# A minibinder meets a helix-turn-helix protein

Our target is a helix-turn-helix domain-containing protein from Eubacteriales.

Target sequence: MSINERFFKTLEEKGIKASEIAKALNVNNSIISAWKTRGTNPPIEYTVQICKLLGISIEYYITGKDSNELSDEEQELLNFYRQLPEKEQLRELGRLEARAEMFKGKLSESKIG

Starting binder: MSKDEEKIRRAFMKGLEKLIRIVRKNKLTKREIRLLAQAVLESIKDYGDRGFPDFDITSEEIDEFADELLEASREERHR

In silico complex, binder last:
Amino acid sequence: MSINERFFKTLEEKGIKASEIAKALNVNNSIISAWKTRGTNPPIEYTVQICKLLGISIEYYITGKDSNELSDEEQELLNFYRQLPEKEQLRELGRLEARAEMFKGKLSESKIG
Amino acid sequence: MSKDEEKIRRAFMKGLEKLIRIVRKNKLTKREIRLLAQAVLESIKDYGDRGFPDFDITSEEIDEFADELLEASREERHR
């Protein structure tokens, strides 16, 4: 999926009108329509503004991969992890792995892994 | 320098100027700058329909450009 396709798909999915984008970018609506008709990506200089207007990350806009698929709790966990010194990060990761392995058997057929 | 090489060079410089403006206006991470630089390079390859497939810029060069853009942004804030 191209940036162009993702841009217009996101507008539709979030119910954002092209006129809102045109107003925020200070361009005519015809400019937005031309992007769609020609299949061209929005000019690179609008990227940060577009991402803010659409409520998406620059990474998602450019690549289609969204690290924001984390729940609020998962994001908070990652934030705490990043605050730890590297030595402690490794320790907590190992501890979490061991606990996850214990519960893996409980989710399928009980088998201690 | 051939006409096609000069056209690619102009497109690259124009894209670089846009990147500088974006970096100066916004607080971007190095990762975000690298992603934008990659997008500019991909658009240059599409712009050059005249069959110059040997125009490649390495990820290492993109990383160097991102570092330079970050440093230029910080220099405006060092007073």

Every structure and outcome here comes from computer predictions of the interface, not from measurement.

## 1. I8G/N26Y

We begin with two swaps in the binder. Ile8, in helix 1, has no lasting contact with the target, while Asn26, in a loop, rests against target Val48.

One would expect this variant to bind more tightly than the start, so it becomes our template, the best design so far. Tyr26 still meets Val48, and Gly8 makes no contact. Binder Leu19 now reaches target Ile44, and binder Lys18 loses its packing against target Glu45. An aromatic ring plausibly covers a valine better than a small amide does, though we cannot separate the two swaps.

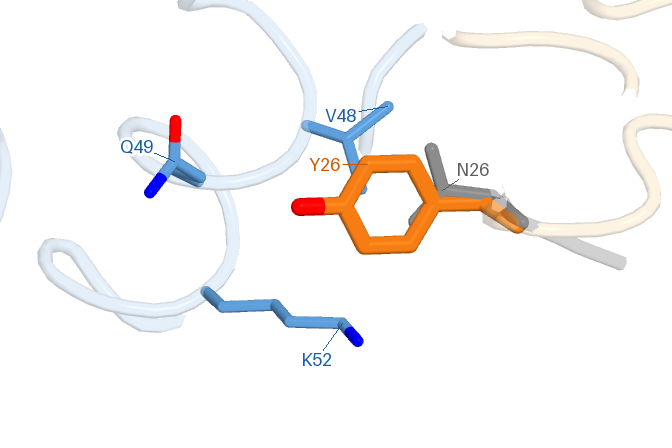
N26Y beside target Val48, Gln49 and Lys52, with the old side chain gray, the new one orange and target residues blue. Only one of the repeated predictions is pictured each time, with dashes for its possible hydrogen bonds; some don't hold up in repeat predictions, and the text doesn't count them.

## 2. Y26N/R31T/V40W

Now Tyr26, on target Val48, reverts to asparagine. In helix 2 we also replace Arg31, which forms a salt bridge with target Glu59, and Val40, which touches target Ile44.

Introducing these swaps is predicted to lower binding, so the template stays. Asn26 keeps Val48 and hydrogen-bonds to target Lys52, and Trp40 still touches Ile44, but Thr31 loses the salt bridge. Perhaps the new hydrogen bond cannot repay the loss of a charge pair and a ring.

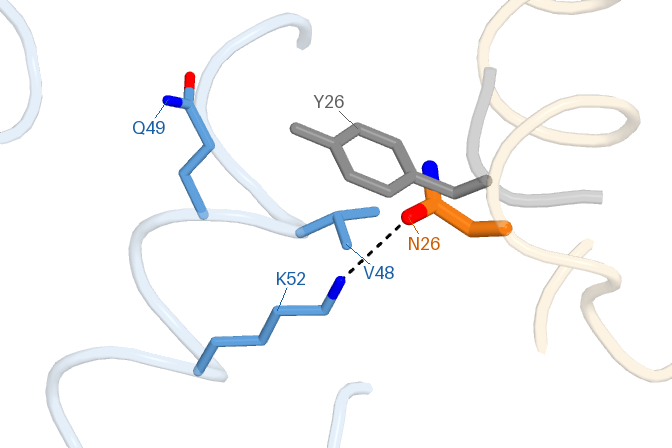
Y26N with target Val48, Gln49 and Lys52.

## 3. S2P/R10A/S43D

Ser2, near the binder's N-terminus, and Arg10, in helix 1, lie outside the interface. Ser43, in helix 2, grazes target Asn41.

On this prediction, the swaps would make binding stronger, and we carry all three forward. Pro2 and Ala10 stay out of contact, and Asp43 still only grazes Asn41. A carboxylate is a reasonable partner for an amide, but the contacts don't explain the gain.

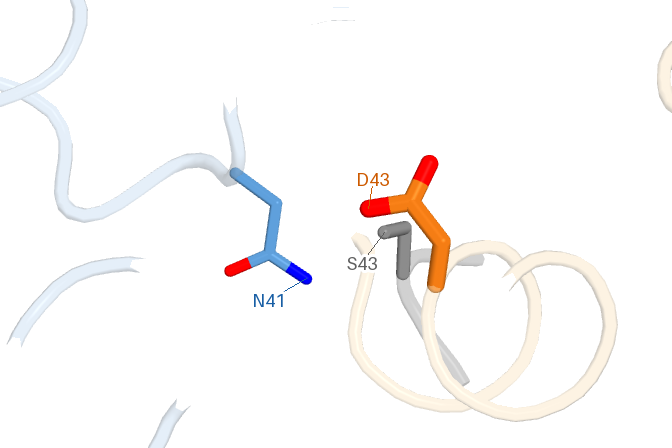
S43D next to target Asn41.

## 4. K45R/R77A

This step takes Lys45 in helix 2 and Arg77 in helix 3, neither of which engages the target.

The double swap is computed to be roughly neutral for affinity, and we leave it behind. Arg45 and Ala77 find no partner either, which is consistent with so little change.

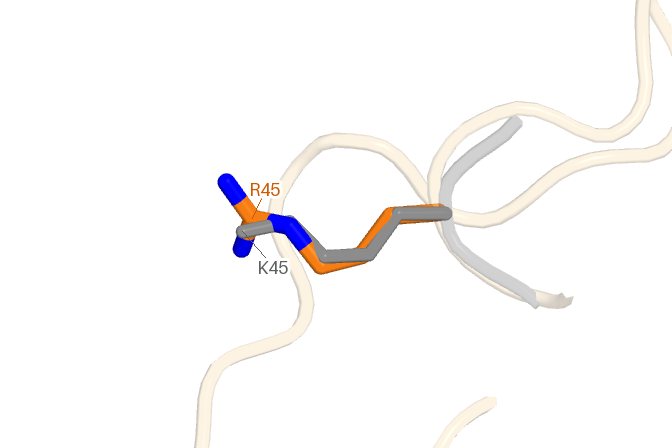
K45R, with the old binder laid onto the new pose and no target residue near enough to draw.

## 5. K18V

Here is a single swap in helix 1, where Lys18 lies against target Ile44 and Glu45.

With K18V, the binder is expected to bind about as tightly, so the template keeps its lysine. Val18 touches the same residues. Presumably its branched hydrocarbon stands in for the nonpolar stem of lysine.

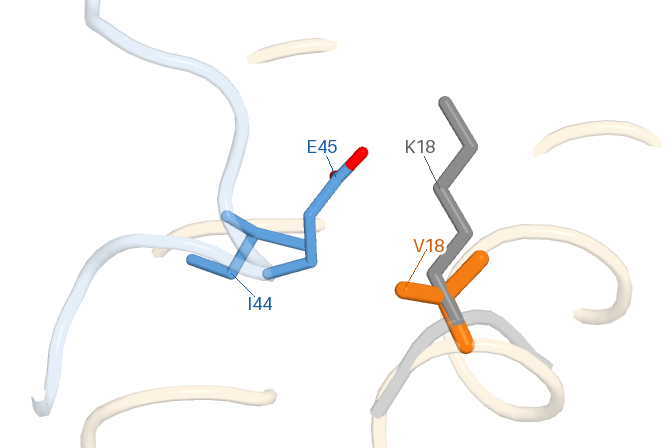
K18V against target Ile44 and Glu45.

## 6. L28F/L35H/L36V

Consider three binder leucines. Leu28, in a loop, touches target Val48. In helix 2, Leu35 leans on target Glu59, and Leu36 sits among target Ile44, Thr47 and Ile62.

Per the model, these swaps probably impair recognition severely, and we discard them. No reliable bound arrangement emerges, so we have no new contacts to read. Valine may be too short to fill Leu36's place, but the bulkier Phe28 or more polar His35 could also be responsible.

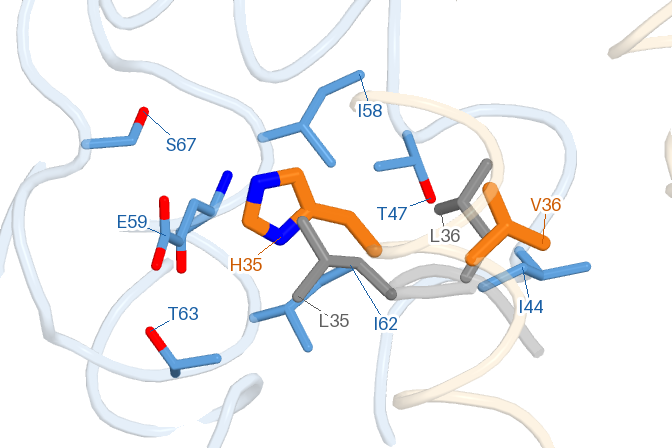
L36V and L35H laid onto the earlier pose, near target Ile44, Thr47, Ile58, Glu59 and Ile62.

## 7. M13R/I33M/D49G/F65I

These swaps are scattered: Met13 in helix 1, Ile33 in helix 2, Asp49 in a loop and Phe65 in helix 3. None has a steady partner on the target.

One would expect this variant to bind more tightly than the template, which it replaces. The new residues have no partners either, so the contacts offer no explanation. An effect on the binder's own shape is one possibility.

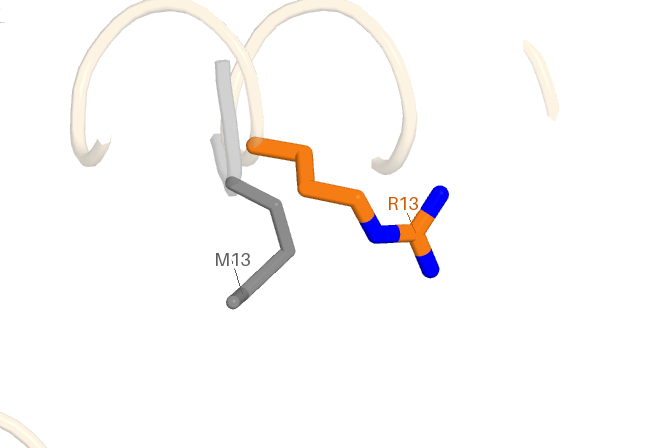
M13R, with no target residue close enough to draw.

## 8. K18V

We return to K18V. In the present template, Lys18 touches target Ile44 and Glu45 and also forms a salt bridge with that glutamate.

Introducing valine is now predicted to raise binding, and we keep it. Val18 holds both neighbors without the bridge. Exposed salt bridges often contribute little, and a compact side chain has less freedom to lose on binding. But remember that this swap is about neutral in step 5, so its benefit apparently depends on the rest of the binder.

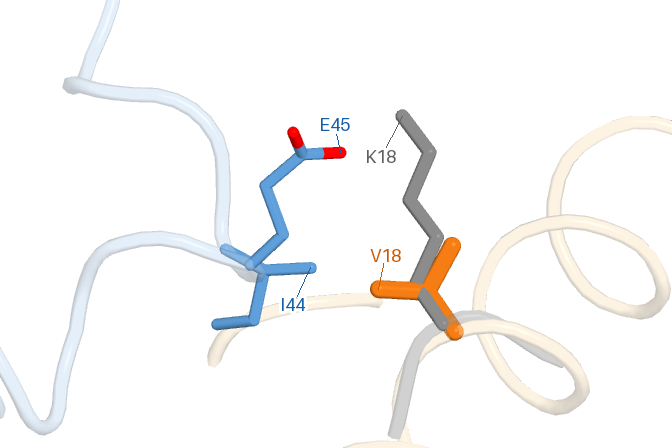
K18V with target Ile44 and Glu45, the old binder laid onto the new pose.

## 9. T58S/E68R/H78A

Next come the binder's Thr58, in a loop, and Glu68 and His78, in helix 3, all without regular target contact.

On this prediction, the trio would strengthen binding, so it joins the template. The replacements stay off the interface, but binder Leu28 settles against target Val48. That suggests an indirect effect, which we cannot assign to any one swap.

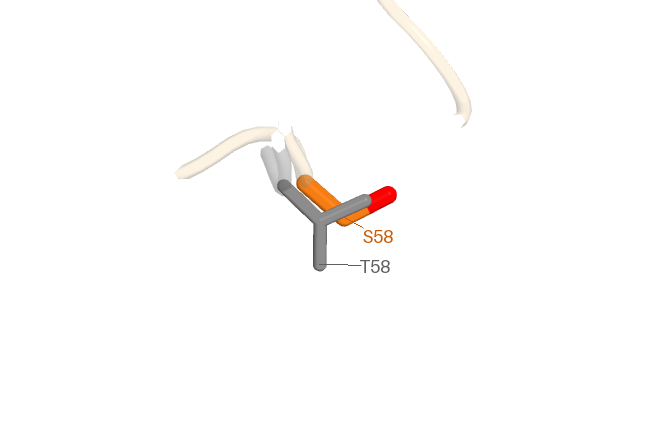
T58S, with no target residue within drawing range.

## 10. R31E/L36Q/R50K

Back in helix 2, Arg31 pairs with target Glu59, and Leu36 nestles against target Ile44 and Thr47. In the following loop, Arg50 hydrogen-bonds to the backbone of target Arg38.

This combination sharply reduces predicted affinity, and the template stands. The model cannot place the variant with confidence, so we reason from chemistry. Glu31 would face a like charge, Gln36 would put a polar amide on a largely greasy surface, and Lys50 might not reproduce arginine's hydrogen bond.

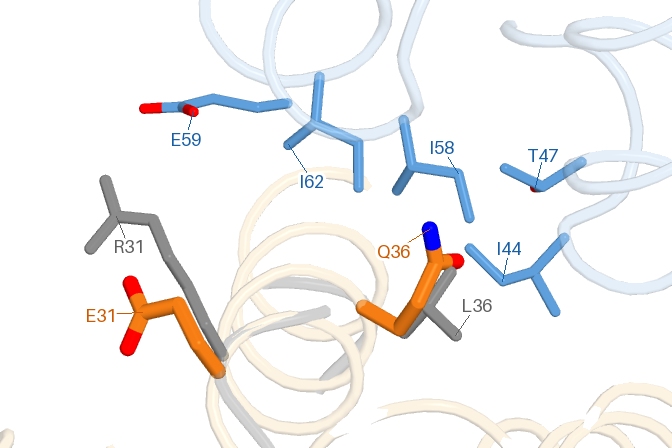
L36Q and R31E laid onto the earlier pose, with target Ile44, Thr47, Ile58, Glu59 and Ile62.

## 11. E32I/G48T/R50T

Glu32, in helix 2, lies against target Ile58. In the binder's loop, Gly48 brushes target Arg38, Gly39 and Thr40, while Arg50 bonds to that arginine's backbone.

With these swaps, the binder is expected to bind far less tightly, so we drop them. Ile32 keeps Ile58, but Thr48 and Thr50 both disengage. Binder Leu19, Leu28 and Ala39 also lose target Ile44, Val48 and Ile62, respectively. Glycine's flexibility and arginine's reach may let this loop help seat the whole binder.

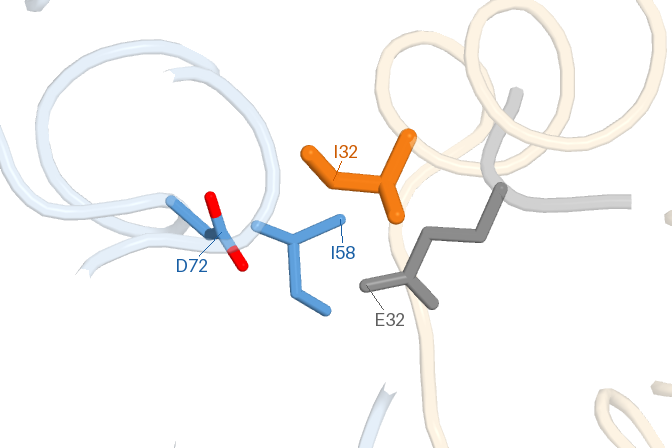
E32I with target Ile58 and Asp72.

## 12. L19D/E32L/A39N

Each residue here touches a target isoleucine. Leu19, in helix 1, meets Ile44, while Glu32 and Ala39, in helix 2, meet Ile58 and Ile62.

Per the model, recognition probably suffers greatly, and the template is unchanged. There is no trustworthy complex to inspect. One likely cost is pressing charged Asp19 and polar Asn39 against hydrocarbon, where they would shed water without gaining hydrogen bonds.

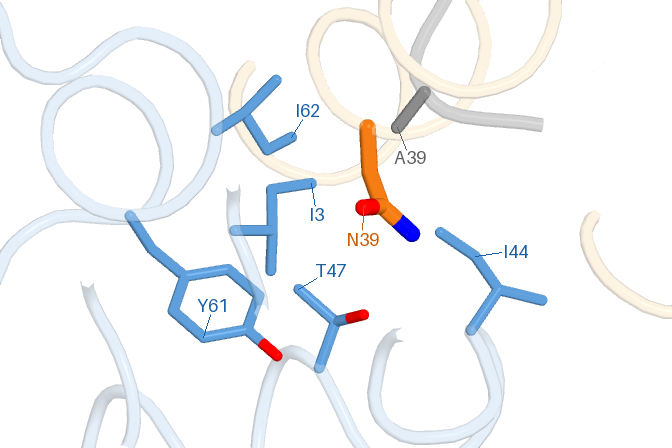
A39N laid onto the earlier pose, among target Ile3, Ile44, Thr47, Tyr61 and Ile62.

## 13. A39K/Y47K/R79Q

We stay with Ala39, on target Ile62, and add the binder's loop residue Tyr47, which rests on target Thr40. Its terminal Arg79 makes no contact.

Introducing these swaps is predicted to lower binding, so we pass on them. Lys39 reaches target Ile3 and Ile44 instead of Ile62, Lys47 lets go of Thr40, and Gln79 stays free. Binder Val18 loses Ile44, and the template's hydrogen bonds from Asp43 to target Asn41 and from Arg50 to target Arg38 disappear. A long, charged side chain among isoleucines, together with the missing ring, may unsettle this end of the interface.

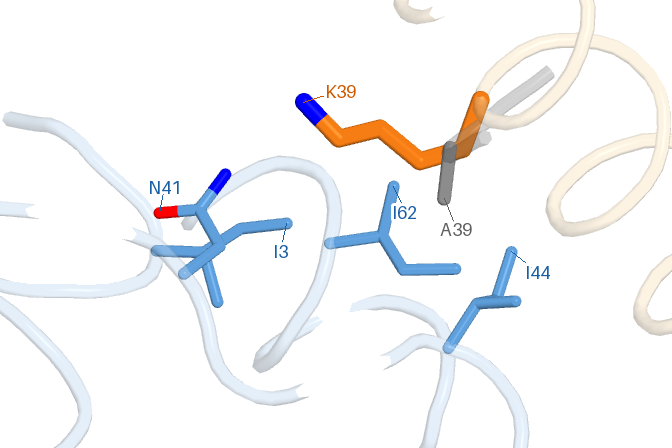
A39K with target Ile3, Asn41, Ile44 and Ile62.

## 14. A39V/D43Q

Both swaps fall in helix 2, where Ala39 touches target Ile62 and Asp43 hydrogen-bonds to target Asn41.

The pair greatly reduces computed affinity and is not kept. Val39 touches target Ile44 as well as Ile62, but Gln43 loses the hydrogen bond and merely skims Ile44. Binder Val18 and Leu19 come off Ile44, and binder Leu28 leaves target Val48. Even valine may wedge the surfaces apart, although the lost bond could matter as much.

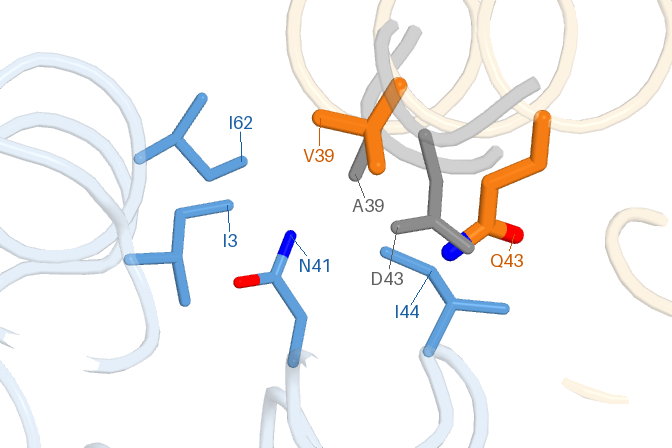
A39V and D43Q with target Ile3, Asn41, Ile44 and Ile62.

## 15. D63N/L70I

Now we turn to helix 3, where neither Asp63 nor Leu70 holds on to the target.

One would expect this variant to bind much more weakly than the template, which we retain. Asn63 and Ile70 make no contact either, yet binder Leu19 and Leu36 lose target Ile44, and binder Leu28 loses target Val48. The cause looks indirect. Isoleucine branches close to the backbone and might disturb how helix 3 supports the binding face, or the lost charge might matter.

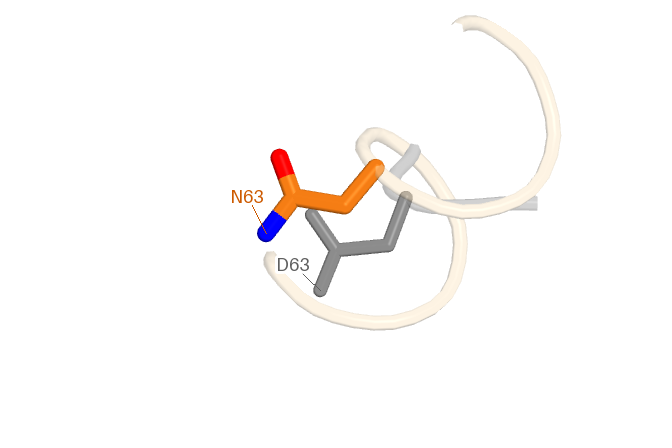
D63N, with no target residue near enough to show.

## 16. Y26I/E32A/Y47F

The binder's loop tyrosines, Tyr26 and Tyr47, lie on target Val48 and Thr40. Between them, Glu32 meets target Ile58.

With all three replaced, the binder is expected to bind far less tightly, and we set the variant aside. The binder shifts: Ile26 moves to Ile58, Ala32 meets target Ile62, and Phe47 has no steady partner. Binder Leu28 trades Val48 for Ile58 and Ile62, and binder Val18 leaves target Ile44 and Glu45, while binder Ile22 picks up Ile44. The original residues may together hold the binder in register.

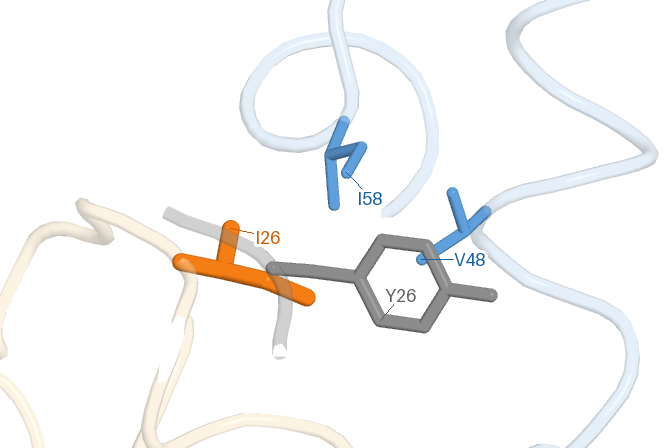
Y26I with target Val48 and Ile58, the old binder laid onto the new pose.

## 17. L36W/V40S/R50Q

In helix 2, Leu36 and Val40 share target Ile44, and Leu36 also touches target Thr47. Binder Arg50 holds the backbone of target Arg38.

Per the model, these swaps probably impair recognition badly, so the template remains. No convincing placement is found. Tryptophan may overfill the leucine's space, serine would offer Ile44 little nonpolar surface, and glutamine may fall short of the backbone.

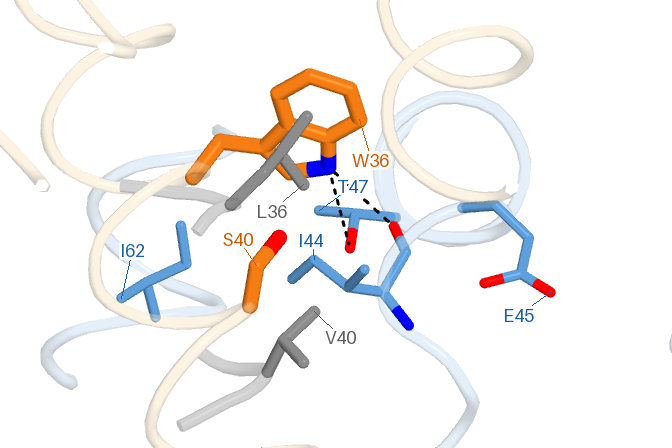
L36W and V40S with target Ile44, Glu45, Thr47 and Ile62.

## What this target wants

Our best design is the template from step 9, which carries the swaps of steps 1, 3, 7, 8 and 9 and is predicted to bind far better than the start.

Final binder: MPKDEEKGRAAFRKGLEVLIRIVRKYKLTKREMRLLAQAVLEDIKDYGGRGFPDFDISSEEIDEIADRLLEASREERAR

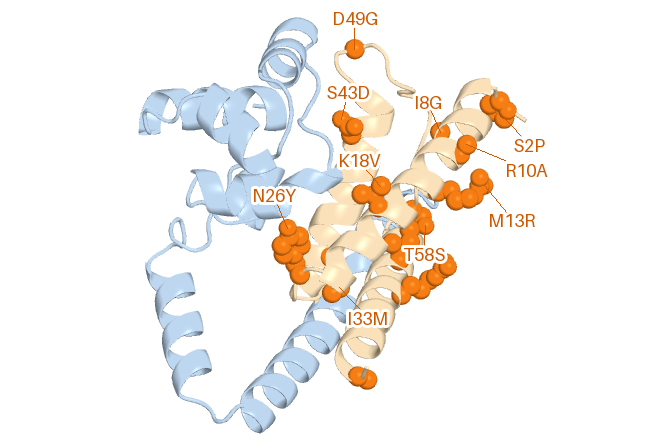
The final complex, with the target pale blue, the binder pale orange and side chains that differ from the start as orange spheres.

So what do we take home? The predictions favor a nonpolar center around target Ile44, supplied by binder Val18, Leu19, Leu36 and Val40, with a small Ala39 against target Ile62. Beside it, binder Tyr26 and Leu28 cover target Val48, while binder Ile22, Glu32 and Leu35 lie against target Glu45, Ile58 and Glu59.

Around that center, they favor matched polar partners: binder Arg31 for target Glu59, binder Asp43 for target Asn41, and binder Arg50 for the backbone of target Arg38, with binder Tyr47 resting on target Thr40.

They disfavor variants that put polar groups in the center, resize Leu36, enlarge Ala39 or remove those outer partners. These swaps come in groups, so each individual preference is an inference. Finally, the predictions favor care with the rest of the binder, because swaps with no target contact of their own can move modelled binding in either direction.